User: The target is a response regulator transcription factor from Agromyces.

Target sequence: MRLLLQPQPQPQTERTEFDWIDARVPDLAALSVGETTVLRALATGSSNTAIATALCVSERTVESHVRSIFVKLGLLQCADENRRVIAAVVWTRSAA

Starting antibody Fv, with VH and VL each numbered sequentially: VH: QITLKESGPTLVKPTQTLTLTCTVSGFSLTSYTVHWIRQPPGKALEWLGVINVRDSKDYNAAFMSRLTITKDNSKNQVVLTMNNMDPVDTATYYCARTKHLFGFFDYWGQGTLVTVSS VL: DIQMTQSPSSLSASVGDRVTITCKASQDVLKYLAWYQQKPGKAPKLLIYDASTRHTGVPDRFSGSGYGTDFTFTISSLQPEDIATYFCQQALYPPATFGQGTKLEIK

Modelled complex:
Amino acid sequence: MRLLLQPQPQPQTERTEFDWIDARVPDLAALSVGETTVLRALATGSSNTAIATALCVSERTVESHVRSIFVKLGLLQCADENRRVIAAVVWTRSAA
Amino acid sequence: QITLKESGPTLVKPTQTLTLTCTVSGFSLTSYTVHWIRQPPGKALEWLGVINVRDSKDYNAAFMSRLTITKDNSKNQVVLTMNNMDPVDTATYYCARTKHLFGFFDYWGQGTLVTVSS
Amino acid sequence: DIQMTQSPSSLSASVGDRVTITCKASQDVLKYLAWYQQKPGKAPKLLIYDASTRHTGVPDRFSGSGYGTDFTFTISSLQPEDIATYFCQQALYPPATFGQGTKLEIK
Repeated sequence: MRLLLQPQPQPQTERTEFDWIDARVPDLAALSVGETTVLRALATGSSNTAIATALCVSERTVESHVRSIFVKLGLLQCADENRRVIAAVVWTRSAA
Repeated sequence: QITLKESGPTLVKPTQTLTLTCTVSGFSLTSYTVHWIRQPPGKALEWLGVINVRDSKDYNAAFMSRLTITKDNSKNQVVLTMNNMDPVDTATYYCARTKHLFGFFDYWGQGTLVTVSS
Repeated sequence: DIQMTQSPSSLSASVGDRVTITCKASQDVLKYLAWYQQKPGKAPKLLIYDASTRHTGVPDRFSGSGYGTDFTFTISSLQPEDIATYFCQQALYPPATFGQGTKLEIK
């Protein structure tokens, strides 16, 4: 099932590429402390193994948090390989 | 202009309950998260806890049995309640904000010294 | 809890000197380390976050570096108004933990 996004044609601006990512920034408020911590770690480019080591938790716990982050940011409709990158970009742009 | 201000009693007797109010201005408690942090005289800062924009709470395990944080978004207030005060709880109490649920604290209140003694 | 160990505990330097303060975390905190300035009787003021990013309005003489467990804060040319206590904070996950501070005095 695809999400329909049919914006009107607009003049191209540099900010248009980030508008839909920035629309996810308020959704960060729905994350738990643990989920926020995992998101901040993955935004540095860390693997789930590296995150688990840094946070002193199991990889399974990290994977559970990552899945919950994707749900709460509305990323389940994106391809699996893009979700992590999108989540990291959402965090990075919110921190700017 | 962003401000945070702590208010409440400055002298508390042992075993009593401390209630402090942080009143904020220049930002919304629906957008930013306010934390309570204290500094005993001459010692490092100690993080107490937070209530986030979605009303979930996270408390430092060292204090969680006697700590409650609540907020009222319409009054721009975040309230710390700490039970069973002891002289070791003598400290300057600060409220401070983060842009997200947890991180660094970009704005702090001036702090209020709370002395716990007979 | 992540322990933050700061050194030195105090330091005396002349105007114009380069000042360096270190902070060591007991566990990997990635880049999530902040530096604060606290003047006597005042609240802390954020200077550096994410190890090396200056907060808005912070003069260029203040800088930070490091990743993981070992972090450095530098004042490139000490000014009279820099008399304060400086401390680090790990900002990766709760509870937030802080260094004991470095008291900086001017000779």

Advisor: All structures and binding effects here are predictions, not measurements, and may be mistaken.

User: What does VH D58I/K99N with VL D28V do?

Advisor: The predicted effect is negative. Neither the starting antibody nor this variant has a reliable position on the target, so contacts cannot explain why.

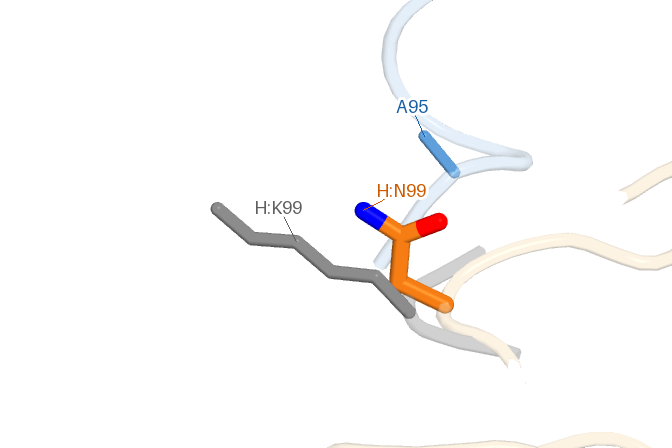
VH K99N near target A95, with the old binder overlaid on the new pose (old side chain gray, new orange, target blue). The close-ups each come from a single predicted structure, whose polar contacts are dashed; the description keeps to bonds found in a majority of the models.

User: What about VH N52I with VL L92H/Y93F?

Advisor: This is also predicted to be negative. The binding mode stays uncertain, and no mutation can be singled out.

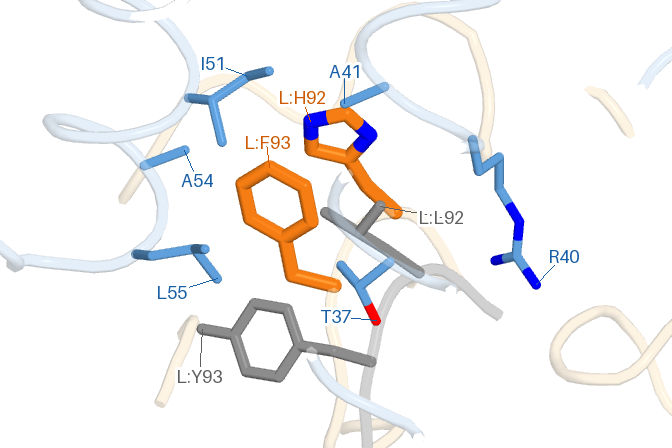
VL L92H/Y93F with target T37, R40, A41, I51, A54 and L55.

User: And VH F102Y?

Advisor: Adding this hydroxyl to CDR-H3 has a negative predicted effect, with no dependable structure to explain it.

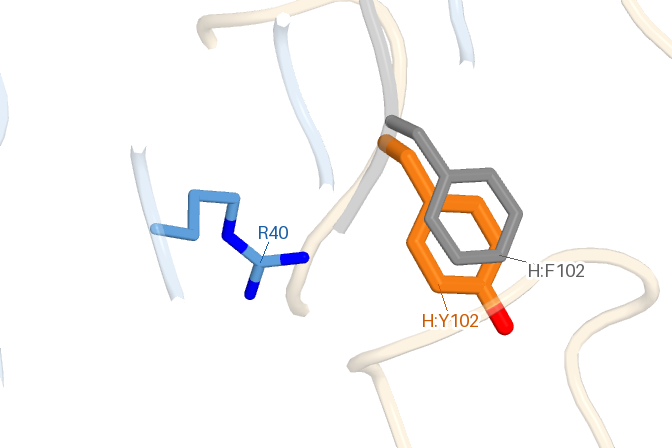
VH F102Y with target R40.

User: How does VH G103D fare?

Advisor: The predicted effect is strongly positive. The antibody now takes a defined pose, in which this CDR-H3 aspartate forms a salt bridge with target R40. Glycine has no side chain to offer arginine, so the carboxylate plausibly anchors the loop. This variant becomes the parent sequence.

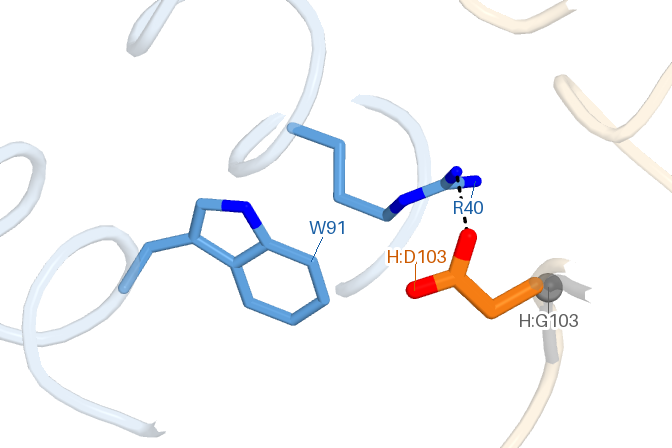
VH G103D with target R40 and W91.

User: What happens with VH D103L?

Advisor: The prediction is strongly negative. Leucine is similar in size but cannot form the salt bridge to target R40, and the pose becomes uncertain. That suggests charge matters here more than filling space.

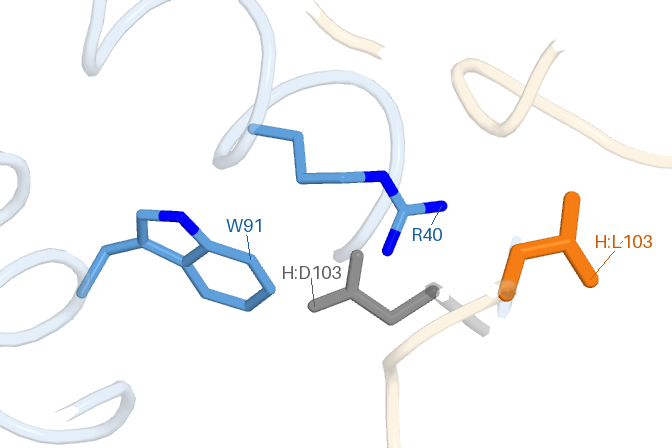
VH D103L with target R40 and W91.

User: And VH V53A/F102N with VL Y32F?

Advisor: The predicted effect is positive, and all three mutations enter the parent sequence. In CDR-H2, the smaller VH A53 only grazes target A29, while neighboring VH R54 gains a salt bridge to target D27 and a hydrogen bond to the P26 backbone. VH 102 trades a backbone hydrogen bond to target R40 for contact with T36 and a hydrogen bond to T37, polar partners that suit asparagine.

In CDR-L1, VL F32 loses tyrosine's hydrogen bond to the target R40 backbone but lies against A41 as well as R40 and T44. The credit cannot be assigned to any one mutation.

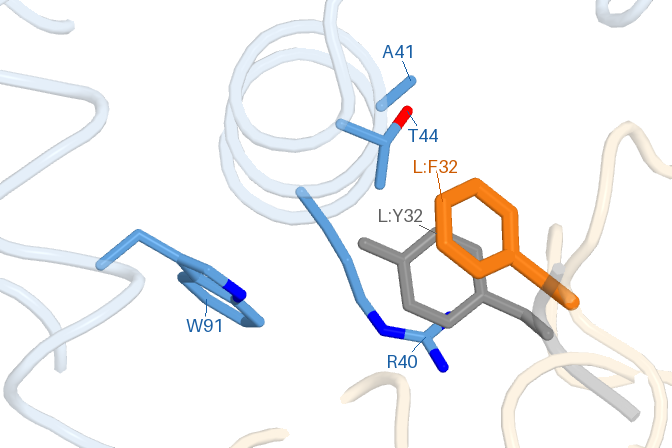
VL Y32F with target R40, A41, T44 and W91.

User: What does VL D50N do?

Advisor: The predicted effect is about neutral, so the parent sequence stays. This CDR-L2 residue loses its salt bridge to target R40 and finds no lasting replacement. Apparently not every charge pair with R40 is essential.

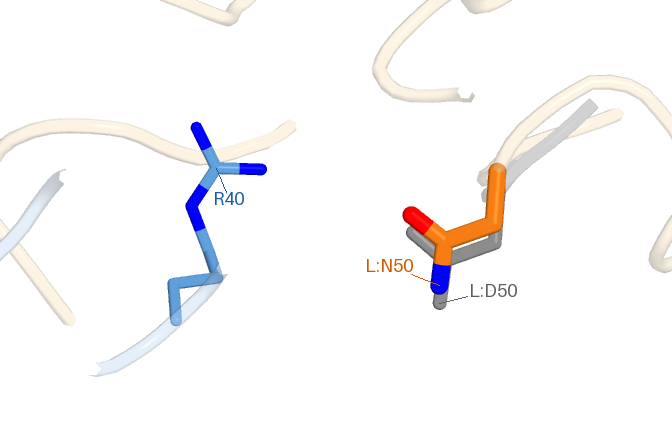
VL D50N with target R40.

User: And VL A91S?

Advisor: The prediction is essentially unchanged, and alanine stays. Serine keeps this CDR-L3 position's backbone hydrogen bond to target R40 and adds one through its hydroxyl. However, R40 loses its contacts with VL D50 and VH F104, which may cancel the gain.

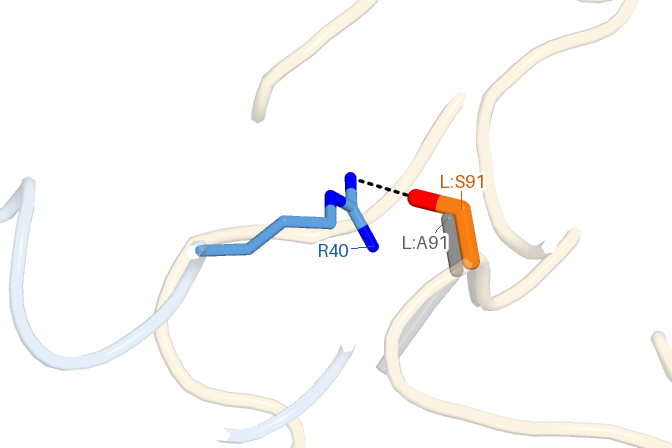
VL A91S with target R40.

User: How about VH A53E/R54N with VL Y93D?

Advisor: The predicted effect is strongly negative, and no clear pose remains. VH R54 can no longer pair with target D27, and VL 93 loses the ring that rests on target V33, T37 and L55. Added negative charge near D27 and on a largely nonpolar patch could both contribute.

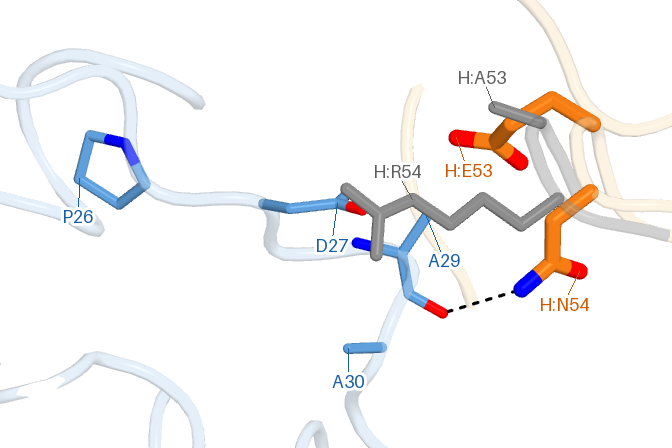
VH A53E/R54N with target P26, D27, A29 and A30.

User: What about VH H100T with VL L30A/K31S?

Advisor: These have a large negative predicted effect. In the parent sequence, VH H100 touches target L28 and W91 and hydrogen-bonds to S94, while VL L30 and K31 meet target A54 and T44, respectively. Shortening all three may remove too much contact, as the variant cannot be placed reliably.

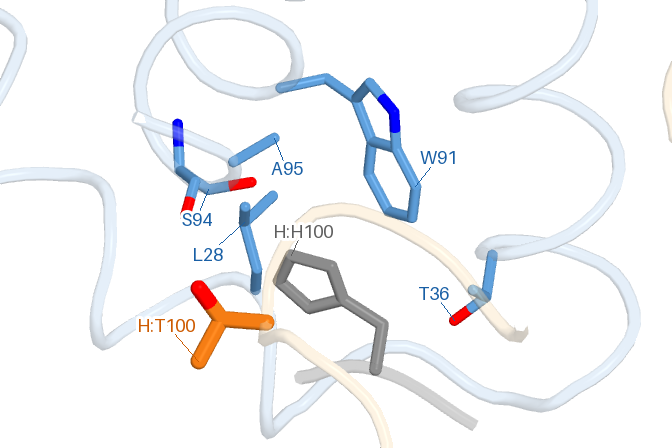
VH H100T overlaid on the parent pose, with target L28, T36, W91, S94 and A95.

User: And VL F32Y/A91D?

Advisor: The prediction is again strongly negative, with an unresolved binding mode. Both positions contact target R40 in the parent sequence. Aspartate might seem a good partner for arginine, but it may not fit at VL 91, and the tyrosine could also be responsible.

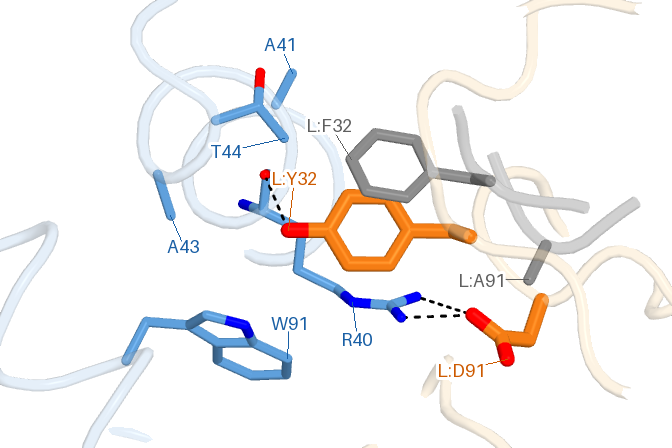
VL F32Y/A91D with target R40, A41, A43, T44 and W91.

User: What does VL F32Y do alone?

Advisor: Even alone, its predicted effect is strongly negative. Tyrosine regains the hydrogen bond to the target R40 backbone but leaves A41. VL Q27 and L30 also lose target A54, and VH F104 loses target R40. Accommodating the hydroxyl seems to disturb the surrounding fit in this parent sequence.

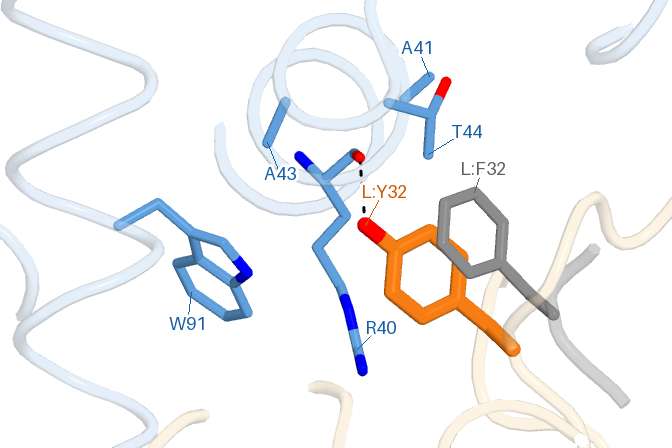
VL F32Y with target R40, A41, A43, T44 and W91.

User: And VH N102Q/D103L with VL F32Y?

Advisor: This comes out strongly negative in the prediction. VH 102 moves from target T36 and T37 to W91, S94 and A95, and VH R54 loses target P26 and D27. VH 103 only brushes target R40 both before and after, so a broken salt bridge there is not the explanation. VL Y32 again leaves target A41 and could account for the drop by itself.

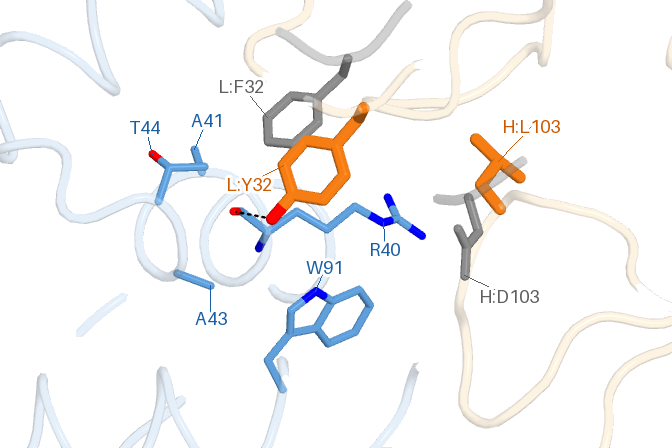
VL F32Y and VH D103L with target R40, A41, A43, T44 and W91.

User: What about VL L30S/F32Y?

Advisor: The predicted effect is positive, making this the new parent sequence. The pose shifts: VL 30 moves from target A54 to T44, and VL Y32 lies against target R40 while hydrogen-bonding to W91. VH R54 gives up target P26 and D27, but VH V50 and N52 gain contact with target V33.

Since F32Y alone is unfavorable, L30S makes the difference. The smaller serine probably permits an arrangement in which tyrosine's hydroxyl is useful.

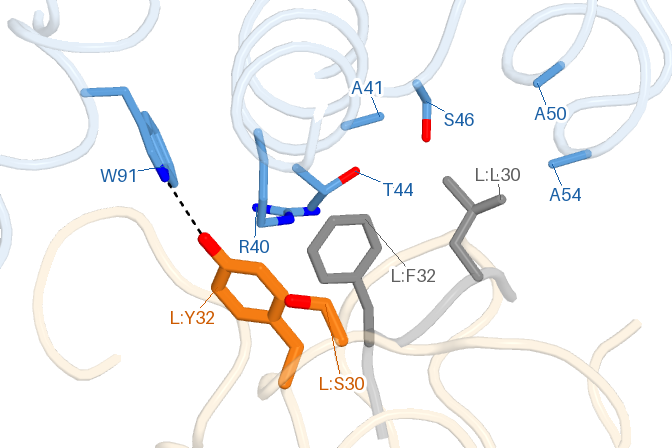
VL L30S/F32Y with target R40, A41, T44, S46, A50, A54 and W91.

User: How does VL A91L fare?

Advisor: A large negative effect is predicted, and the pose is no longer well defined. The VL A91 backbone hydrogen-bonds to target R40, and a bulky leucine likely obstructs that close approach.

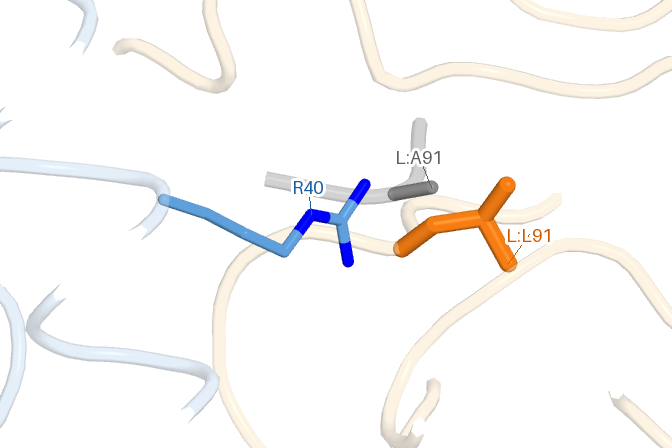
VL A91L with target R40.

User: And VL Y32T/Y93M?

Advisor: The predicted effect is strongly negative, with no trustworthy placement. The variant removes one ring from target R40 and W91 and another from A41, A54 and L55. Threonine and methionine probably cannot reproduce those broad surfaces, though their separate effects are unknown.

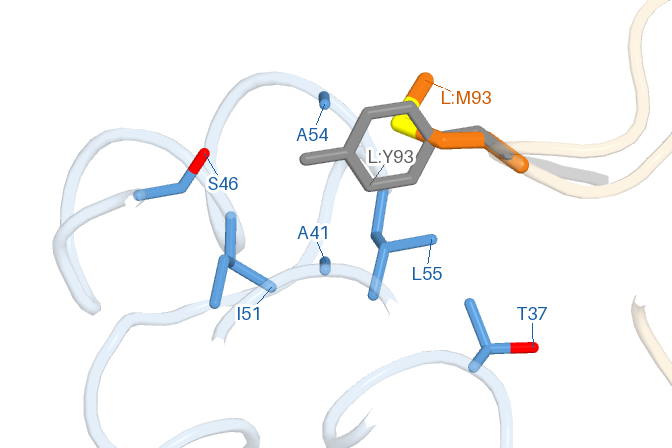
VL Y93M overlaid on the parent pose, with target T37, A41, S46, I51, A54 and L55.

User: What does VH D58R do?

Advisor: The prediction is strongly negative, and the binding mode becomes unclear. VH D58 in CDR-H2 sits against target V33. Arginine may be too long there, but this contact does not reveal whether size or charge is the cause.

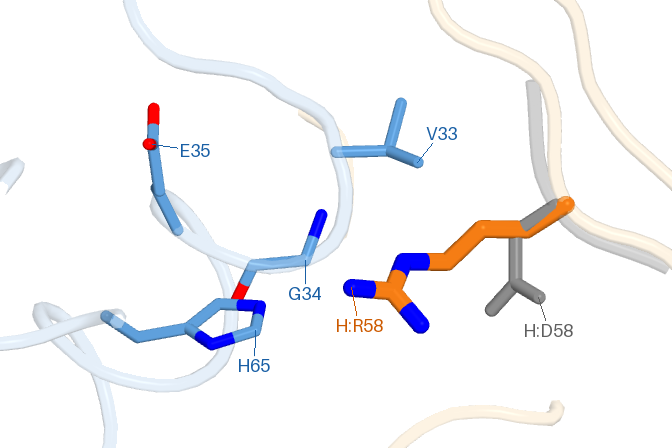
VH D58R overlaid on the parent pose, with target V33, G34, E35 and H65.

User: Which variant is best overall?

Advisor: The one carrying VH V53A/F102N/G103D and VL L30S, with VL 32 back at its original tyrosine. It is predicted to bind far better than the start, through a confidently modelled interface.

Its sequence: VH: QITLKESGPTLVKPTQTLTLTCTVSGFSLTSYTVHWIRQPPGKALEWLGVINARDSKDYNAAFMSRLTITKDNSKNQVVLTMNNMDPVDTATYYCARTKHLNDFFDYWGQGTLVTVSS VL: DIQMTQSPSSLSASVGDRVTITCKASQDVSKYLAWYQQKPGKAPKLLIYDASTRHTGVPDRFSGSGYGTDFTFTISSLQPEDIATYFCQQALYPPATFGQGTKLEIK

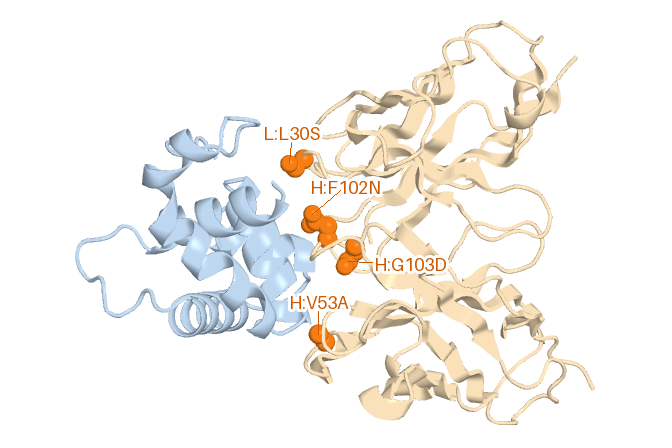
The final complex, with the target pale blue, the binder pale orange and side chains that differ from the start as orange spheres.

User: What does this target want from a binder?

Advisor: The predictions favor surrounding target R40, with an aspartate at VH 103, an aromatic ring at VL 32, and backbone hydrogen bonds from VH L101, VL A91 and VL L92. VL 91 does best small, as alanine or serine. VL 30 and 32 need to be chosen together: with leucine at 30, phenylalanine is preferred at 32, but serine with tyrosine does better still.

Around that center, VL Y93 covers the nonpolar target residues A41, A54 and L55. VH H100 hydrogen-bonds to the target S94 backbone, VH L101 meets target L28 and W91, and VH V50, N52 and D58 gather around target V33.

The predictions disfavor glycine or leucine at VH 103, leucine at VL 91 and arginine at VH 58. Replacing VL Y93 or VH H100 also looks risky, although that evidence comes only from combined mutations.